Biochemist: The target is a DUF7660 domain-containing protein from Bacteroidota: MTRKEFIEFIKEFRNDLENNKSEWENQTLENFLEAMERYTEDIQGYYDNFDFKMNADEPSWENFMNILIGSSIYE

The starting nanobody, numbered sequentially along its chain: EVQLLESGGGEVQPGGSLRLSCAASGFISVRSLMSWYRQAPGKQREWVSHIISEGQTNYAESVKGRFTISRDNAKNTLYLQMSSLRAEDTAVYYCARSFLGKPGAVDVWGQGTLVTVKP

Co-folded model of the target and the binder:
């Protein structure tokens, strides 16, 4: 994934918040950041469970995108 | 509420190809983990493939190299391109939505489309 592709994801992610807010578990900055902390701790377990061959300890645009996605829904 | 409807199933000879489509009645979020499952007669439903985004895809070992999953968020559509079909691929194929950061099962199931690979 390139930086340009990540920027396009961010545009789509913002649009999703505006148009599908009721599907977001974490709708405030405070809730989102709290969920981000917890999900970032747990994300390797989700990669392993879904059999993604990804290492959460390696910085990448893919890892960052997936952390943002999970932060919107993680309870 | 999102509803999912599969199409593109049918009868095909061994070695043939089919393209399945899954149309959503509502918005397919960029946040969604989209999947294909299948269920052969008398068997448990099994996972086939899933996709988060282009380049973040996975496949069951039995279909790896023969099936390609893709999605077009602008059209709210998920695809499964199937090639080199075999008799064991005969099943009802289901489209499904889930979320990477949400524990548990599929959130929305499609109705299914039958794929028959003739002997």
């Amino acid at each position: 994934m390139t930086r340009k592709e990540f920027i396009e994801f961010i545009k789509e992610f913002r649009n999703d918040l505006e148009n599908n807010k009721s599907e977001w578990e974490n709708q405030t900055l405070e809730n989102f950041l709290e969920a981000m902390e917890r999900y970032t701790e747990d994300i390797q377990g989700y990669y392993d469970n879904f059999d993604f061959k990804m290492n959460a300890d390696e910085p990448s645009w893919e890892n960052f995108m997936n952390i943002l996605i999970g932060s919107s829904i993680y309870e | 509420e999102v509803q999912l409807l599969e199409s593109g199933g049918g009868e095909v000879q061994p070695g043939g190809s089919l393209r399945l489509s899954c149309a959503a009645s509502g918005f397919i979020s960029v946040r969604s983990l989209m999947s294909w499952y299948r269920q052969a007669p008398g068997k448990q439903r099994e996972w086939v493939s899933h996709i988060i985004s282009e380049g973040q895809t996975n496949y069951a070992e039995s279909v790896k190299g023969r099936f390609t999953i893709s999605r077009d968020n602008a059209k709210n559509t998920l695809y499964l391109q199937m090639s080199s079909l075999r008799a064991e691929d005969t099943a009802v194929y289901y489209c499904a939505r889930s979320f990477l950061g949400k524990p548990g099962a599929v959130d929305v199931w499609g109705q299914g489309t039958l794929v028959t690979v003739k002997p």

All structures and binding effects here are computed predictions, not measurements.

The first step edits the binder's CDR3: L to Y at position 100 and P to F at position 103. What happens?

Structural biologist: Predicted affinity is far lower. L100 rests against the target's F50 and N66, while P103 grazes its Y46. The variant cannot be placed reliably, so crowding by the new rings is only a guess.

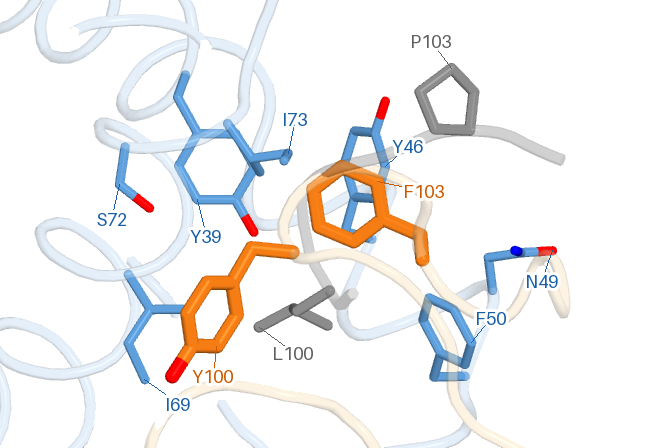
L to Y at position 100 and P to F at position 103, overlaid on the earlier pose, with old side chains gray, new ones orange and target residues, including Y46 and F50, blue. These views use one predicted model apiece and draw its polar contacts as dashes; the discussion ignores those that don't recur across predictions.

Biochemist: What about N to F at position 58, in CDR2, with L to W at position 100?

Structural biologist: This pair is expected to reduce affinity sharply. Phenylalanine cannot reproduce N58's hydrogen bonds to the target backbone at F50 and D51, and tryptophan is much bulkier than leucine. Either could matter, but no trustworthy pose emerges.

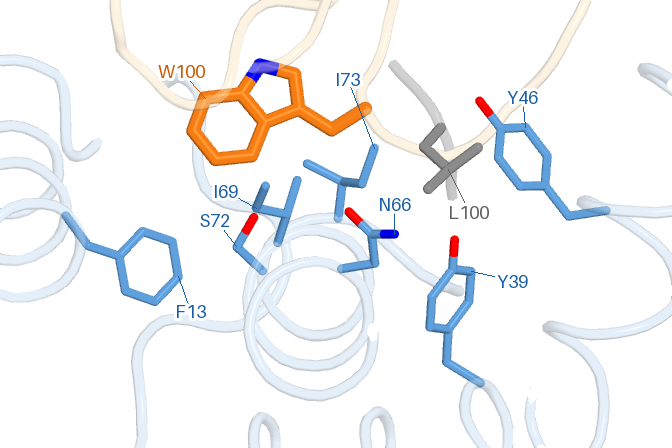
L to W at position 100, near target Y46, N66 and I69.

Biochemist: And A to G at position 105, in CDR3?

Structural biologist: Predicted affinity is much higher, making this the current lead. Neither residue contacts the target steadily, so the effect may come through loop flexibility. Elsewhere, binder R31 and S53 gain packing against target I73 and M65, although binder R97 loses its salt bridge to target E23.

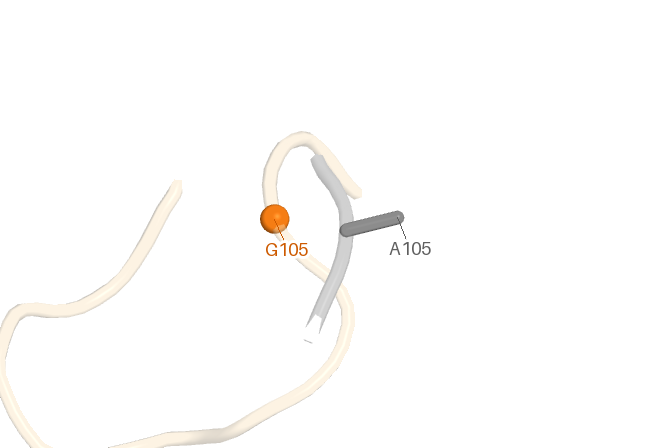
A to G at position 105, with no target residue close enough to draw.

Biochemist: How does Q to E at position 56, in CDR2, fare?

Structural biologist: It is expected to reduce affinity greatly. Glutamine lies against target E62 and hydrogen-bonds to target N66. Glutamate loses that bond here and brings a negative charge beside E62, a plausible double cost.

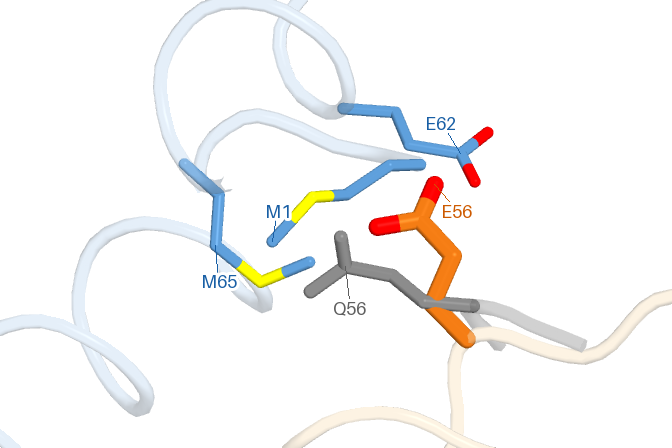
Q to E at position 56, with the old binder overlaid on the new pose, near target M1, E62 and M65.

Biochemist: What does G to M at position 101, in CDR3, do?

Structural biologist: Predicted affinity falls steeply. Methionine packs against the target's Y39, Y46, I73 and Y74, which glycine only brushes. However, binder R31 loses packing with target W24 and I73, and binder S53 with target M65. Fitting a side chain here may displace other parts of the interface.

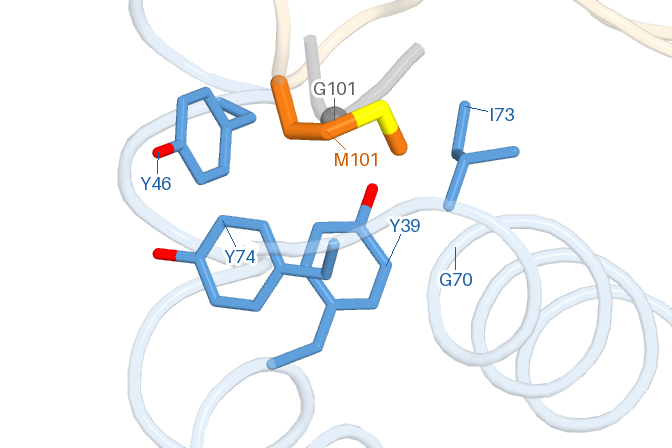
G to M at position 101, among target Y39, Y46, I73 and Y74.

Biochemist: And G to F at position 55, in CDR2?

Structural biologist: That is expected to enhance affinity, and it joins G105 in the current lead. Glycine has no stable contact, whereas the ring lies against E5, E8 and F9 on a target helix. Covering that aromatic ring and the glutamates' carbon stems probably outweighs the loss of binder N58's hydrogen bonds to the target backbone.

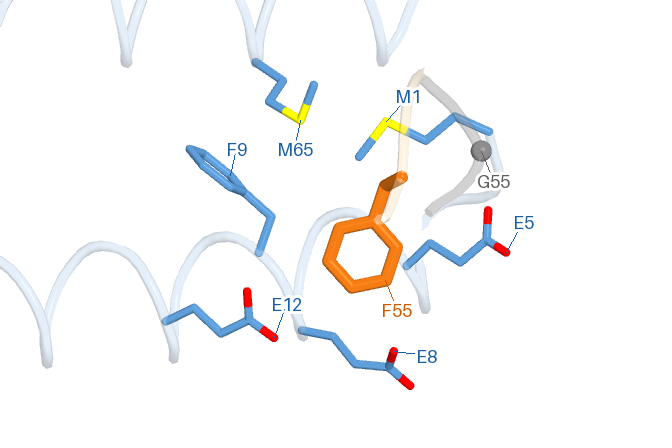
G to F at position 55, with the old binder overlaid on the new pose, near target E5, E8 and F9.

Biochemist: Suppose we combine S to N at position 29, in CDR1, with F to P at position 55?

Structural biologist: Predicted affinity is far lower. Asparagine keeps serine's hydrogen bond to target D16, but proline reaches only target E5, giving up E8 and F9. Losing the ring is a likely cause, though this step does not separate the edits.

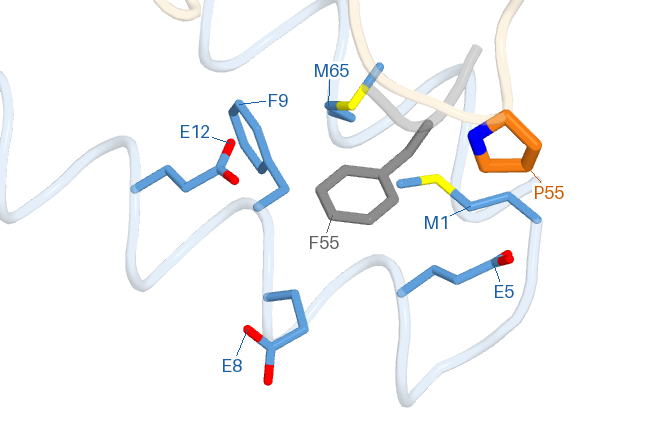
F to P at position 55, beside target E5, E8 and F9.

Biochemist: What about H to V at position 50, in CDR2?

Structural biologist: A large reduction in affinity is expected. Both residues touch target F52, but only histidine hydrogen-bonds to the backbone of target F50. Valine's side chain has no polar group, and binder L33 and L100 also lose contact with that same F52.

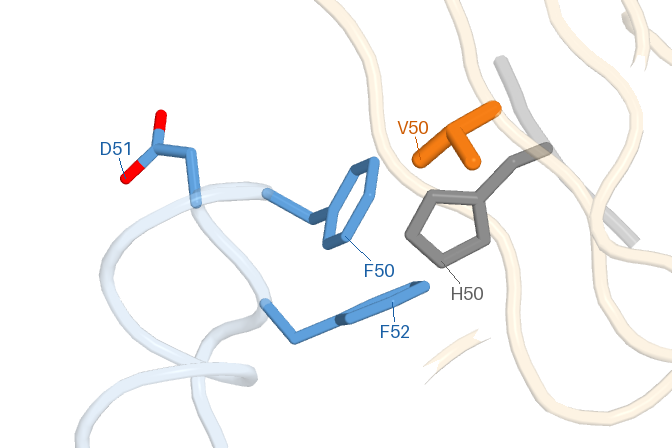
H to V at position 50, near target F50, D51 and F52.

Biochemist: And G to R at position 105?

Structural biologist: Predicted affinity is essentially unchanged, so glycine stays. Arginine packs against target F50, which glycine now just skims, and forms a salt bridge with target D51. The cost of immobilizing and dehydrating a long charged side chain may cancel those gains.

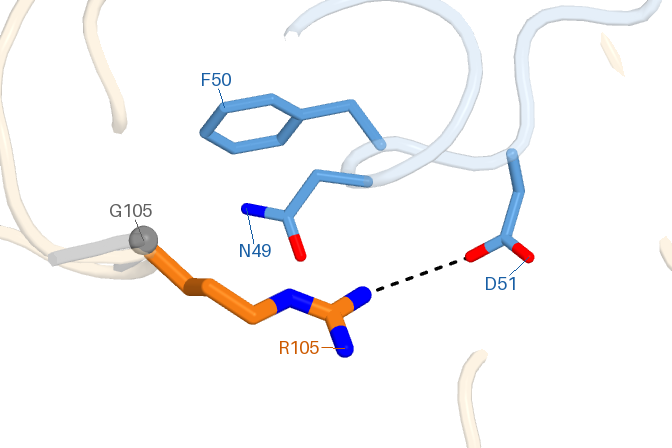
G to R at position 105, near target N49, F50 and D51.

Biochemist: How about Q to K at position 56?

Structural biologist: Predicted affinity is lower. Lysine makes a salt bridge with target E62, but gives up glutamine's hydrogen bond to target N66 and its packing against target F52 and M65. Those contacts seem worth more than the charge pair.

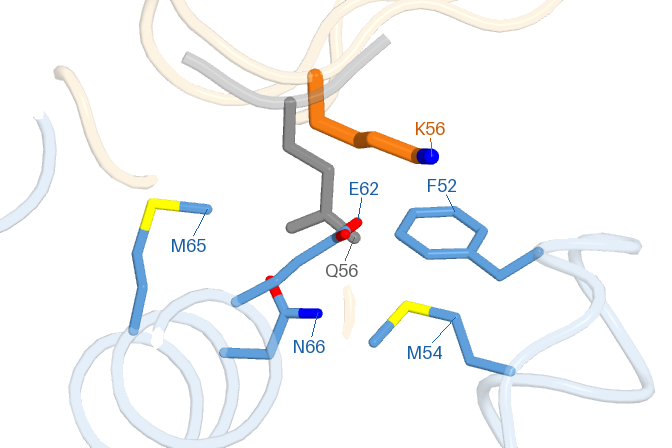
Q to K at position 56, near target F52, E62, M65 and N66.

Biochemist: What follows from F to R at position 27, in CDR1, with Q to E at position 56?

Structural biologist: Together they are expected to enhance affinity, and both enter the current lead. Phenylalanine simply rests against target D16 and N20. Arginine suits this acidic patch, forming salt bridges with the target's D16 and E23 and a hydrogen bond to its N20, although binder S29 loses its bond to D16. Glutamate this time retains glutamine's contacts, including the bond to target N66. Its earlier cost hints that arginine drives the gain, but the background differs, so that remains unproven.

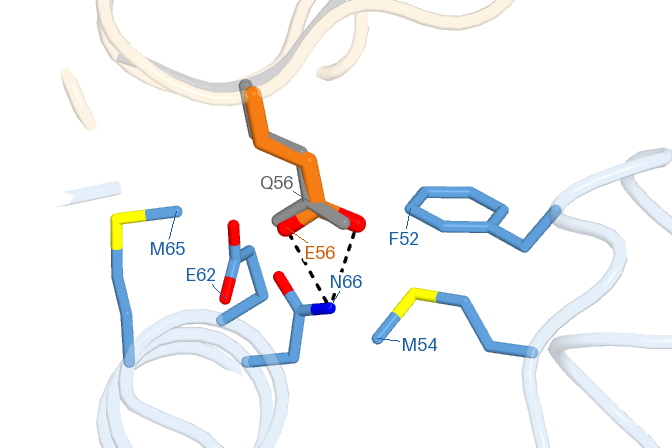
Q to E at position 56, near target F52, E62, M65 and N66.

Biochemist: And G to N at position 101?

Structural biologist: Predicted affinity is much lower. Asparagine replaces glycine's glancing contacts with packing against target Y39, G70 and I73, while binder V30 loses contact with target E12 and F13. As with methionine, local gains accompany losses in CDR1, suggesting that the loop needs glycine's small size or backbone freedom.

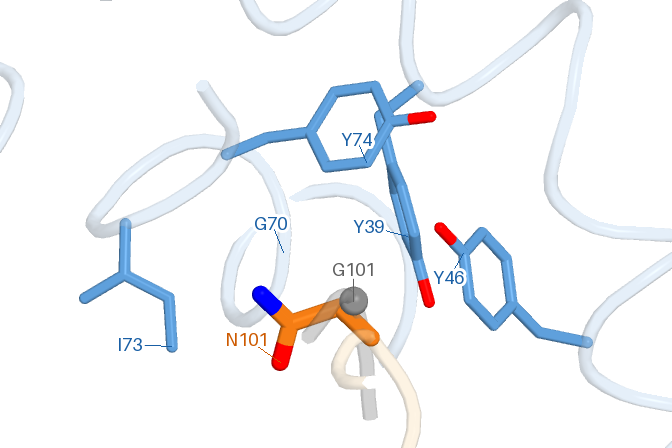
G to N at position 101, near target Y39, G70 and I73.

Biochemist: What about R to H at position 31, in CDR1, plus S to D at position 53, in CDR2?

Structural biologist: They are expected to reduce affinity substantially. Histidine still reaches the target's W24, S72 and I73, but lacks arginine's salt bridges to its D16 and E25 and the hydrogen bond to its E23 backbone. Aspartate trades serine's packing against target F9 and M65 for a place near target E12, another negative charge. Either edit could be costly.

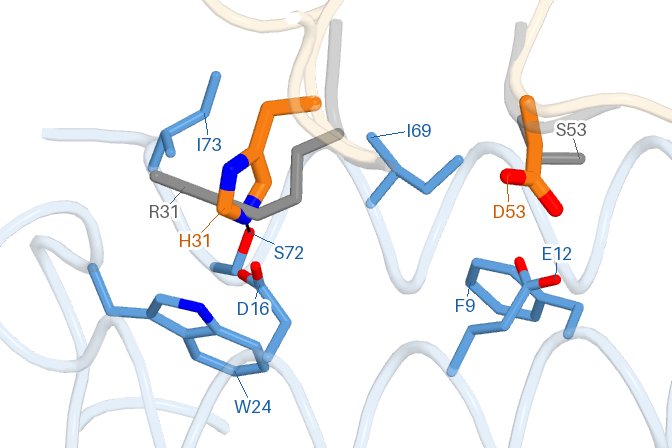
R to H at position 31 and S to D at position 53, near target F9, E12, D16 and W24.

Biochemist: How does I to N at position 52, in CDR2, compare?

Structural biologist: Predicted affinity drops a long way. Isoleucine contacts the target's F52 and I69. Asparagine keeps the former and adds a hydrogen bond to target N66, but loses I69. A polar amide seems a poor exchange on this hydrophobic patch.

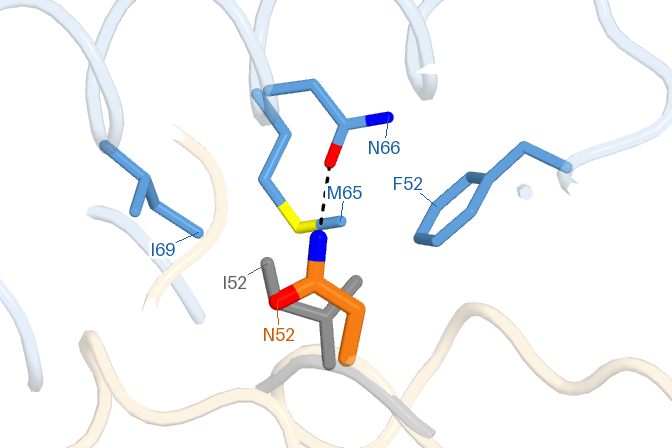
I to N at position 52, near target F52, N66 and I69.

Biochemist: And R to K at position 27 with R to Y at position 31?

Structural biologist: Far lower affinity is predicted. Lysine only grazes target N19 and N20, and the salt bridges of both arginines disappear. Tyrosine settles against the target's F9, E12, F13, D16 and I69, while binder V30 loses the first three. Lost charge pairing and competition for space may both contribute.

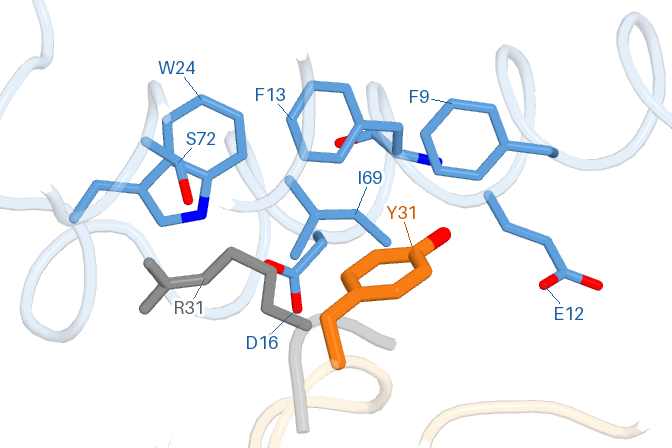
R to Y at position 31, near target F9, E12, F13 and D16.

Biochemist: What does E to R at position 56 give?

Structural biologist: It is expected to reduce affinity considerably. Arginine pairs with target E62 and reaches target M1, but loses glutamate's contact with target F52 and hydrogen bond to target N66. Every unfavorable variant at this position lacks that bond, which suggests it matters more than complementary charge.

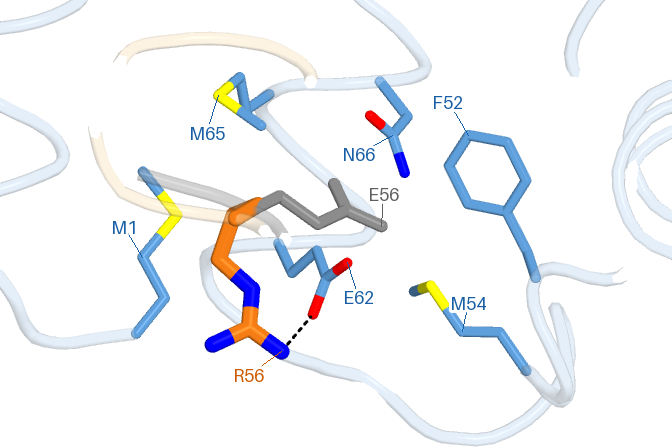
E to R at position 56, near target M1, F52, E62 and N66.

Biochemist: And H to I at position 50?

Structural biologist: Predicted affinity is much lower. Isoleucine lies against the target's F50 and F52 but, like valine, cannot make histidine's hydrogen bond to the target backbone. Hydrophobic contact apparently does not replace it.

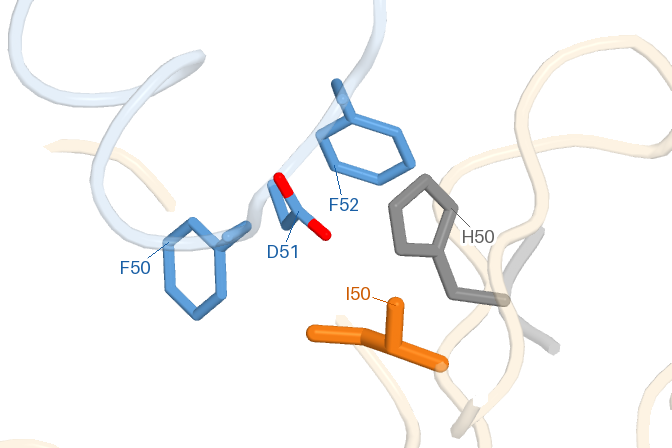
H to I at position 50, near target F50, D51 and F52.

Biochemist: Which design comes out best overall?

Structural biologist: The current lead, with far higher predicted affinity than the start. It carries F to R at position 27, G to F at position 55, Q to E at position 56 and A to G at position 105.

Its sequence: EVQLLESGGGEVQPGGSLRLSCAASGRISVRSLMSWYRQAPGKQREWVSHIISEFETNYAESVKGRFTISRDNAKNTLYLQMSSLRAEDTAVYYCARSFLGKPGGVDVWGQGTLVTVKP

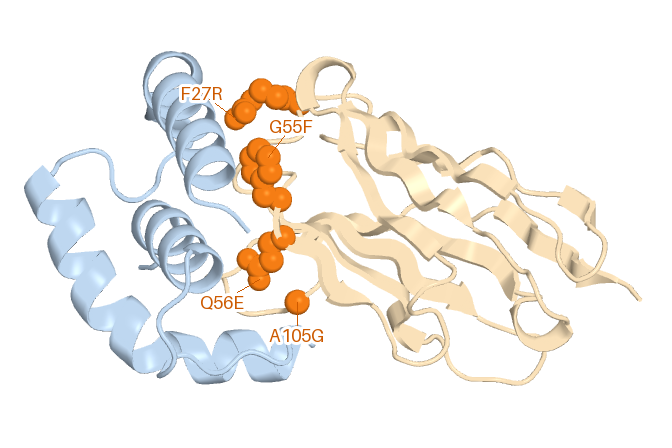
The final complex, with the target pale blue, the binder pale orange and side chains that differ from the start as orange spheres.

Biochemist: What does this target want from a binder?

Structural biologist: The predictions favor arginines at binder positions 27 and 31, facing the target's acidic D16, E23 and E25, though that evidence comes from paired edits. They also favor hydrophobic coverage: an aromatic ring at position 55 against target E5, E8 and F9, and isoleucine at 52 against target F52 and I69. Binder V30, L33, F99 and L100 supply further modelled packing.

Two hydrogen bonds appear worth preserving: from binder H50 to the backbone of target F50, and from position 56 to target N66, which glutamine makes and glutamate makes only in some settings. In CDR3, glycine is preferred at 101, and at 105 it beats alanine and roughly matches arginine.

The predictions disfavor aliphatic residues at 50, asparagine at 52, positive charge at 56, and the paired edits that put large aromatics at 100. An added contact or salt bridge tends not to help when it costs interactions the binder already has.